# Single edits to a minibinder against a Chitinophaga DUF4907 domain-containing protein

The target was a DUF4907 domain-containing protein from Chitinophaga.

Target sequence: MTKRKLIWTVPLTLLLLPAAYRYHRHASPDADMVQLTVVPFETGGGWGYQVMVDHRSFICQDVIPGIAGNRPFRTKTDAQRVGQAVVEKLMAHQRPTITLTELMKMQVAGVQ

Starting binder sequence: QKMSEEDYEMYALAFKIIRKRARRNEGPEFDEEELREILEEVFEKLARRRGRPLSEEEKERLRRFLSTTHFNYLKDILR

Co-folded model of the target and the binder:
Amino acid sequence: MTKRKLIWTVPLTLLLLPAAYRYHRHASPDADMVQLTVVPFETGGGWGYQVMVDHRSFICQDVIPGIAGNRPFRTKTDAQRVGQAVVEKLMAHQRPTITLTELMKMQVAGVQ
Amino acid sequence: QKMSEEDYEMYALAFKIIRKRARRNEGPEFDEEELREILEEVFEKLARRRGRPLSEEEKERLRRFLSTTHFNYLKDILR
Repeated sequence: MTKRKLIWTVPLTLLLLPAAYRYHRHASPDADMVQLTVVPFETGGGWGYQVMVDHRSFICQDVIPGIAGNRPFRTKTDAQRVGQAVVEKLMAHQRPTITLTELMKMQVAGVQ
Repeated sequence: QKMSEEDYEMYALAFKIIRKRARRNEGPEFDEEELREILEEVFEKLARRRGRPLSEEEKERLRRFLSTTHFNYLKDILR
């Protein structure tokens, strides 16, 4: 009597668990999101930035974009702000490039 | 800030293809033929990874991001 009830419940549970797991995974909006982080770093006597996705490097920019001379950012703050602007453009599905005009509006040092 | 995994996959694949082609191309820009080839390669590989054809909405989003102008600027920032 009791053994027959347990046998039926176990097979049914084994069949439903994979389906419930797939359904829960698809219905969980946080499971389909990744975290972007801007991490400045020292390079060439100045600063660059990385855009990290969780813990993996996604974009690495070691020079000021859009100017001649391949010079790093002069300050950590400048590297961080430009990296954040790149992330904001990616989130808006826009071109993640930074123009000279945009650098000047952000008052990034050394872009005269 | 958080991004959907679908968007991350799209950008990561596009950047990988652009970086690979940028290393082969000594010039400052991609020409129009190569930019078209990059877009088609992204469509093909993304559809393969997702196991289905891309929707027209997905293709349009990729075109907006991966337009000919975007590829040339991305070559400059992804050196």

Every structure and binding effect described here was computed, not measured.

## 1. Q1N

Relative to the starting design, Q1N made the minibinder a better predicted binder. Both residues formed backbone hydrogen bonds with target Q35 and L36, hydrogen-bonded to Q84 and rested against V87. Asparagine also packed against target L36, while binder M3 lost contact with target M91 and binder Y11 lost its hydrogen bond to target H93. The shorter amide may have fitted this site more snugly. Q1N was carried forward.

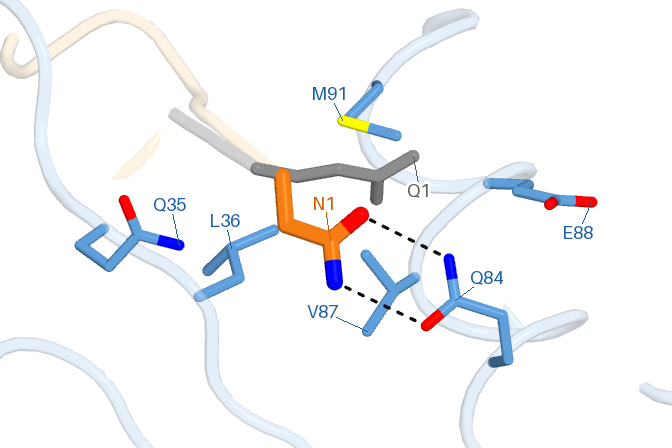
Q1N with target Q35, L36, Q84 and V87, showing the old side chain in gray, the new one in orange and target residues in blue. These views use one predicted model apiece and draw its polar contacts as dashes; some don't hold up in repeat predictions, and the text doesn't count them.

## 2. Y8S

In silico, the Y8S variant's affinity declined sharply relative to the best design so far. Y8, in the binder's first helix, had lain against target V34, V53 and F58, and the variant could not be placed reliably on the target. Serine was probably too small and polar to cover this hydrophobic patch.

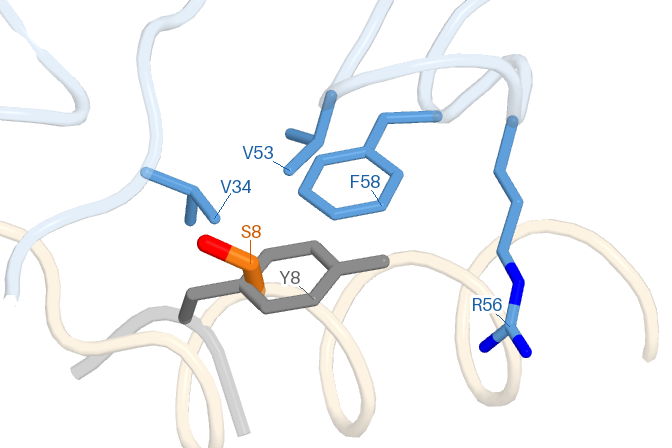
Y8S with target V34, V53, R56 and F58.

## 3. F15Y

For F15Y, predicted binding stayed about where it was. Either ring packed from the first helix against target F58 and I59, suggesting that the added hydroxyl was tolerated but offered little. Binder R19 and Y73 lost hydrogen bonds to the target backbone at no evident cost. F15 was retained.

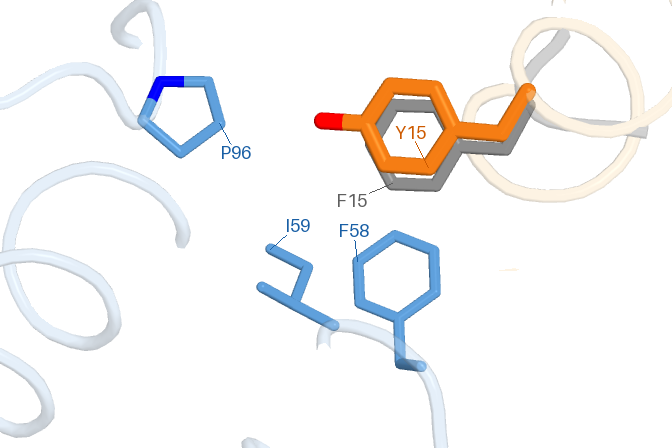
F15Y with target F58, I59 and P96.

## 4. K2D

The edit K2D was made, and the computed outcome for binding was a large decline. K2, on the binder's short strand, had formed a salt bridge with target D30 and leaned on M33. The variant had no dependable binding geometry. Aspartate probably replaced attraction to target D30 with repulsion and offered less nonpolar surface to M33.

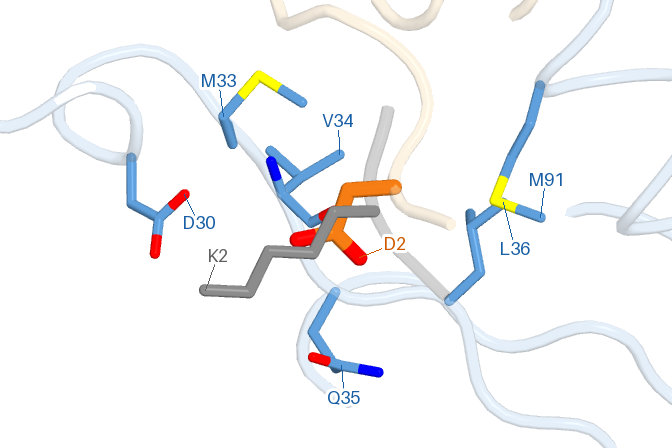
K2D laid onto the earlier design's pose, with target D30 and M33.

## 5. Y8H

With Y8H, the binder was predicted to bind far less tightly. Tyrosine had covered target V34, V53 and F58, whereas histidine gave no trustworthy complex. Together with Y8S, this suggested that the patch needed a large, mostly nonpolar side chain, and that a smaller, more polar ring was not enough.

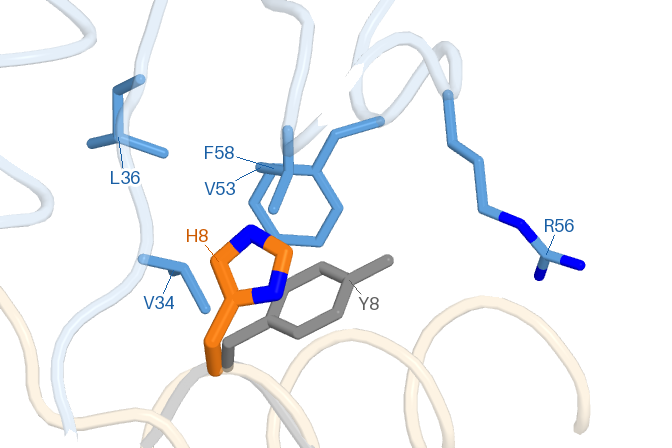
Y8H laid onto the earlier design's pose, with target V34, V53 and F58.

## 6. E5L

Introducing E5L left modelled binding roughly steady. At the start of the first helix, leucine kept the backbone hydrogen bond and packing with target D32 and removed a close pairing of negative charges. It lost contact with target V34, which binder M3 picked up. The charge repulsion was apparently minor, or its relief was offset. E5 was retained.

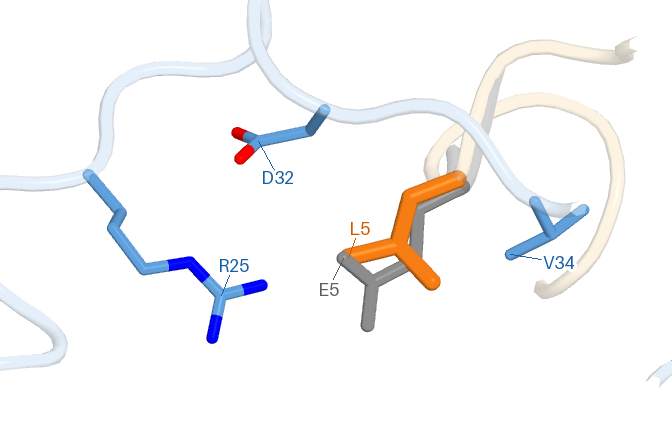
E5L with target R25, D32 and V34.

## 7. N1S

Compared with the best design so far, N1S produced a much poorer predicted binder. N1 had bonded through its backbone to target Q35 and L36, hydrogen-bonded to Q84 and packed against L36 and V87. With serine, the binder's placement became uncertain. Both glutamine and asparagine had reached target Q84 and V87, so serine may simply have been too short.

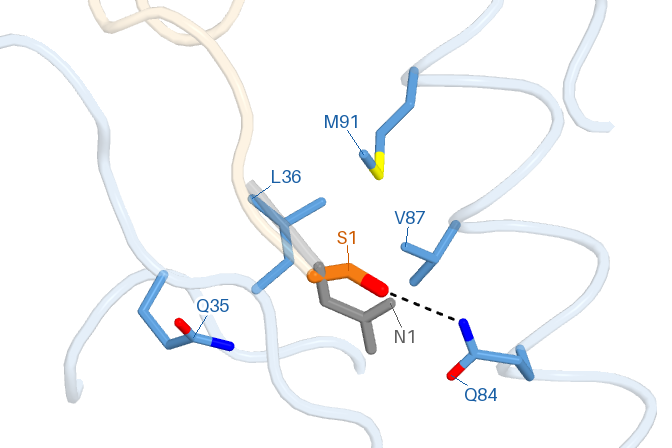
N1S with target Q35, L36, Q84 and V87.

## 8. M3S

The M3S variant's computed affinity fell far below that of the best design so far. M3, on the binder's strand, had paired its backbone with target V34 and set its side chain against L36 and L90. No reliable complex emerged with serine. Although serine can make the same backbone bond, the pairing probably needed methionine's hydrophobic packing as well.

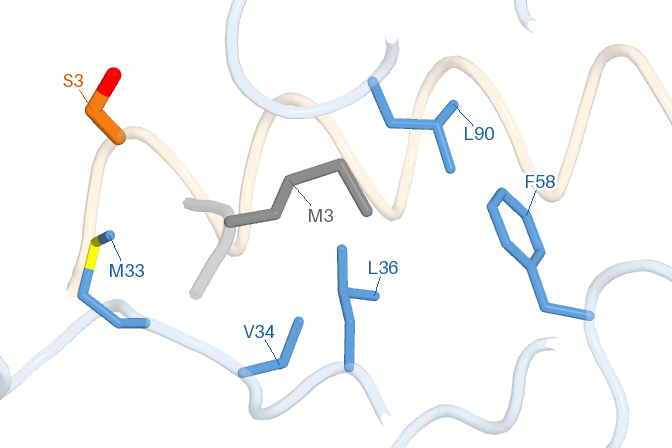
M3S laid onto the earlier design's pose, with target V34, L36 and L90.

## 9. D7L

In the case of D7L, predicted binding got much worse. D7, in the first helix, had hydrogen-bonded to target H93, and the variant found no well-defined position on the target. A leucine side chain cannot make that bond, which may explain the loss.

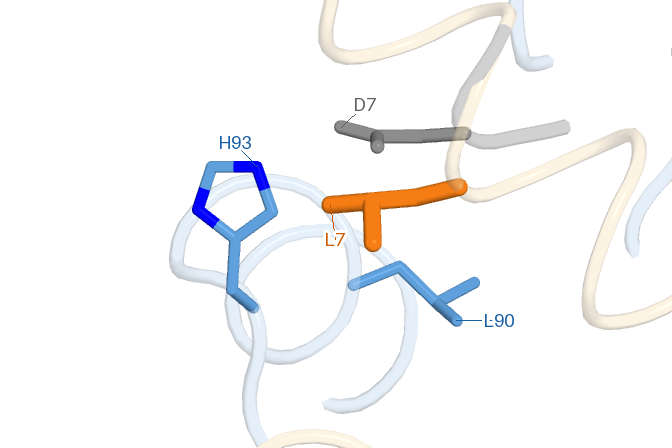
D7L laid onto the earlier design's pose, with target L90 and H93.

## 10. F71P

The binder received F71P, and the predicted outcome for binding was an improvement. Neither residue touched the target consistently. Elsewhere, binder Y73 lost its contacts with target P65 and I98, and binder I77 lost contact with target Q61, so the contacts did not explain the gain. Position 71 begins the fourth helix, where proline's restricted backbone may have steadied the local fold. F71P was carried forward alongside Q1N.

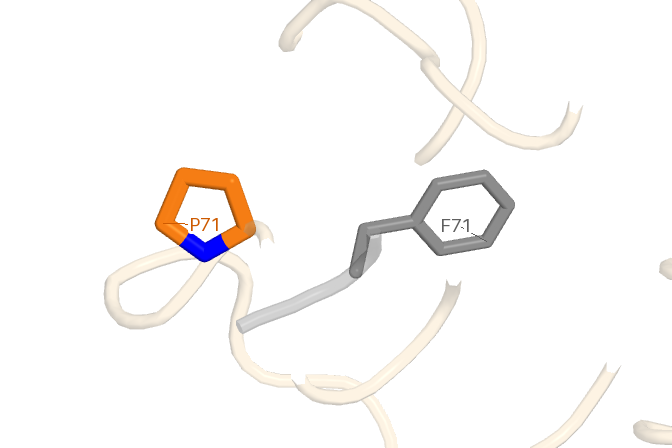
F71P, with the old binder laid onto the new pose and no target residue near enough to draw.

## 11. H70Y

With H70Y, the binder appeared in the prediction to bind less tightly. This loop residue had hydrogen-bonded to target R95 in the starting design but had no lasting contact in the best design so far. Tyrosine made none either, and the binder shifted on the target. The larger ring may have disturbed the loop, though no direct contact accounted for the decline.

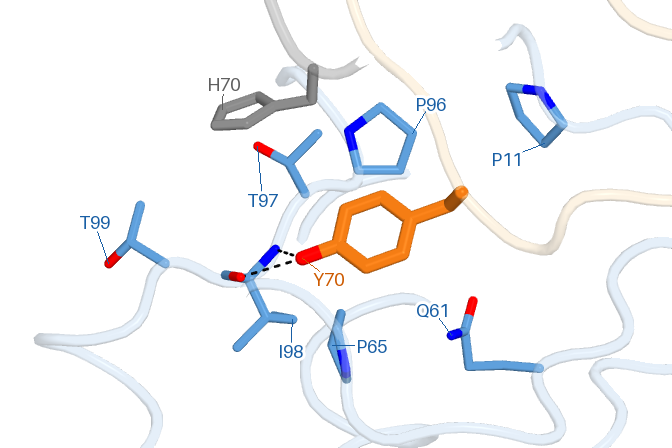
H70Y, with the old binder laid onto the new pose, near target Q61, P96, T97 and I98.

## 12. M3S

Introducing M3S into the design that now carried F71P gave much looser predicted binding. M3 had still bonded to the backbone of target V34 and packed against L36 and L90, and serine again left the complex unresolved. The proline evidently did not compensate for losing this hydrophobic side chain.

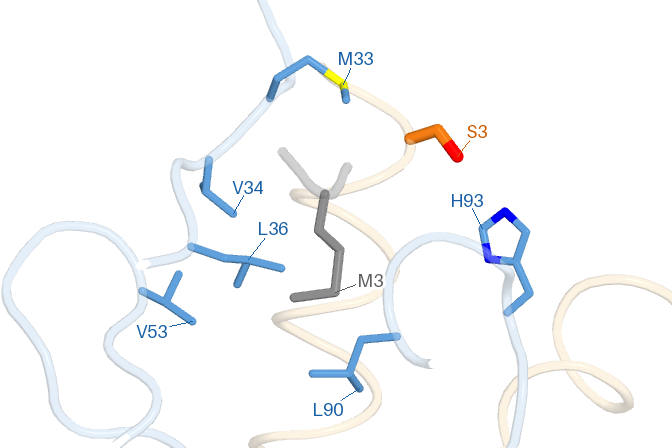
M3S laid onto the earlier design's pose, with target V34, L36, L90 and H93.

## 13. F65R

Relative to the best design so far, F65R made the minibinder a far better predicted binder. F65, in the third helix, had lain against target L90 and P96 in the starting design but by now had no persistent contact. Arginine packed against target H93. Nearby, binder T68 gained a hydrogen bond to the backbone of target H93, and binder T69 settled against target H93 and Q94. A long, polar side chain may have suited this polar loop and helped the helix engage it. F65R was carried forward with Q1N and F71P.

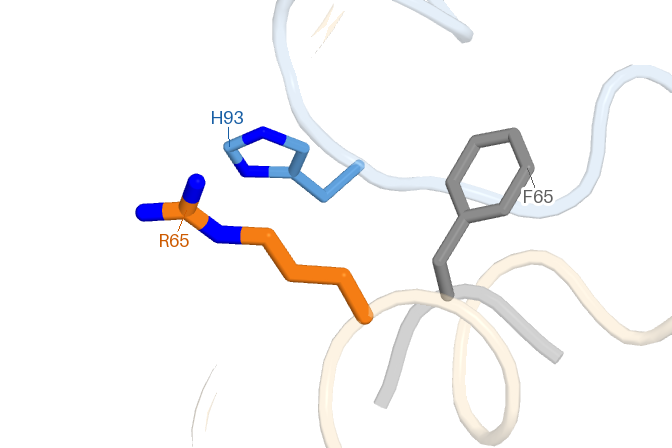
F65R, with the old binder laid onto the new pose, beside target H93.

## 14. S4R

In silico, the S4R variant's affinity dropped steeply from that of the best design so far. S4, at the end of the binder's strand, had only grazed target D32, M33 and V34. Arginine packed against target M33, and binder N1, E5 and Y11 gained contacts with target M91, V34 and H93, respectively. However, binder Y11 lost its hydrogen bond to the backbone of target L90, and binder T69 came away from target H93 and Q94. The bulkier residue may have reseated the binder, trading useful contacts for less useful ones.

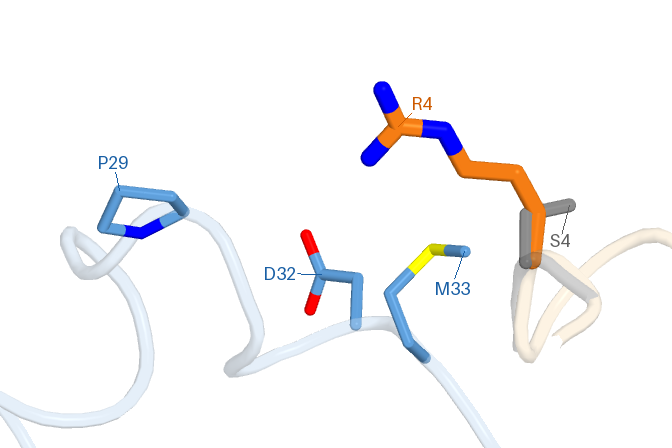
S4R with target P29, D32 and M33.

## 15. T68D

As for T68D, modelled binding remained essentially unchanged. T68, in the third helix, had hydrogen-bonded to the backbone of target H93, whereas aspartate merely brushed H93, Q94 and R95. Binder R65 gained a hydrogen bond to target H93 and binder R79 met target D62, possibly balancing the loss. T68 was retained.

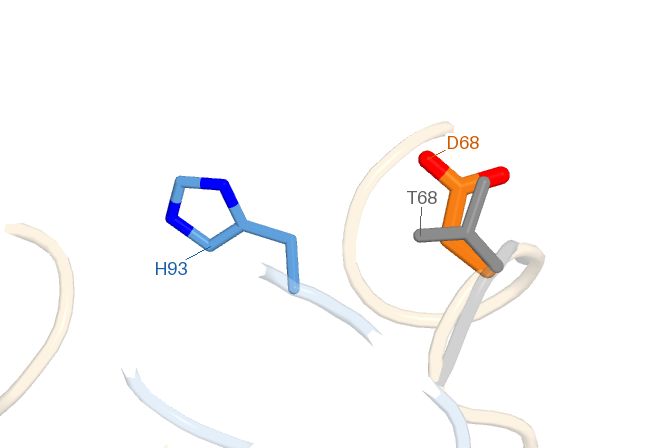
T68D with target H93.

## 16. E5R

The edit E5R was made, and the predicted result for binding was a large decline. Arginine kept the backbone bond and packing with target D32, removed the like-charge pairing and added contact with V34, while binder A12 met target F58. Farther away, binder Y11 lost its hydrogen bond to the backbone of target L90, and binder T69 and L74 lost contact with target Q94 and P96, respectively. These distant losses may have outweighed any local benefit. As with E5L, removing the negative charge brought no net gain.

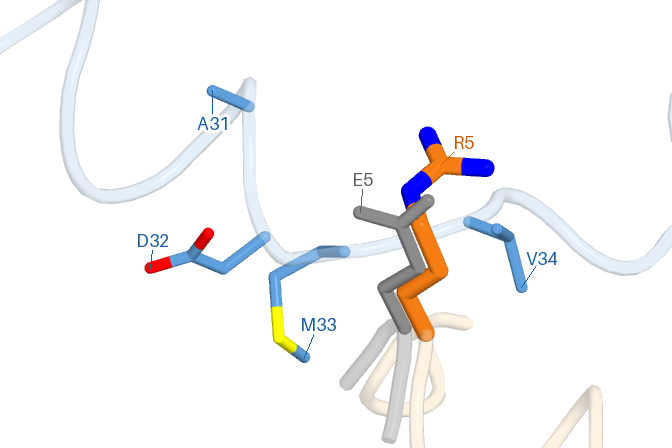
E5R with target A31, D32, M33 and V34.

## 17. S4H

With S4H, the binder was expected to hold the target far less tightly. Serine had made only glancing contact with target D32, M33 and V34, yet the histidine variant could not be positioned with confidence. Taken with S4R, this suggested that the junction between the binder's strand and first helix tolerated bulk poorly.

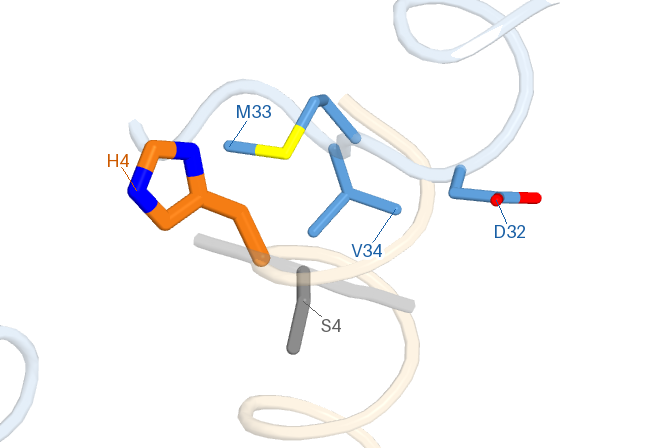
S4H laid onto the earlier design's pose, with target D32, M33 and V34.

## The final design and the target's preferences

The best design overall combined Q1N, F65R and F71P and was predicted to bind far better than the starting design, with a confidently modelled interface.

Final binder sequence: NKMSEEDYEMYALAFKIIRKRARRNEGPEFDEEELREILEEVFEKLARRRGRPLSEEEKERLRRRLSTTHPNYLKDILR

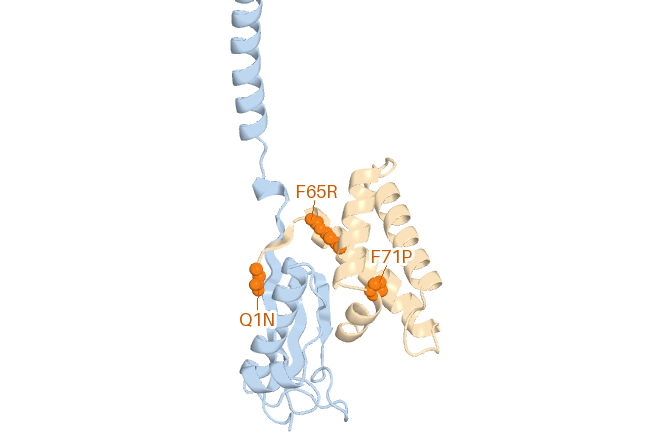
The final complex, with the target in pale blue, the binder in pale orange and the side chains changed by Q1N, F65R and F71P as orange spheres.

The predictions favored a binder whose N-terminal backbone paired with target D32 to L36. Along that stretch they preferred asparagine at binder position 1, a positive side chain at 2, a long hydrophobic one at 3 and a small one at 4. In the first helix, they favored a hydrogen-bonding partner for target H93 at position 7 and a large aromatic ring at 8 over target V34, V53 and F58. Binder Y11 and F15 extended this packing, with tyrosine serving about equally at 15. Arginine was favored at binder position 65, beside target H93, and proline at 71, which had no steady target contact.

The predictions argued against serine at binder positions 1, 3 or 8, histidine at 8, aspartate at 2, bulk at 4, arginine at 5, leucine at 7 and tyrosine at 70.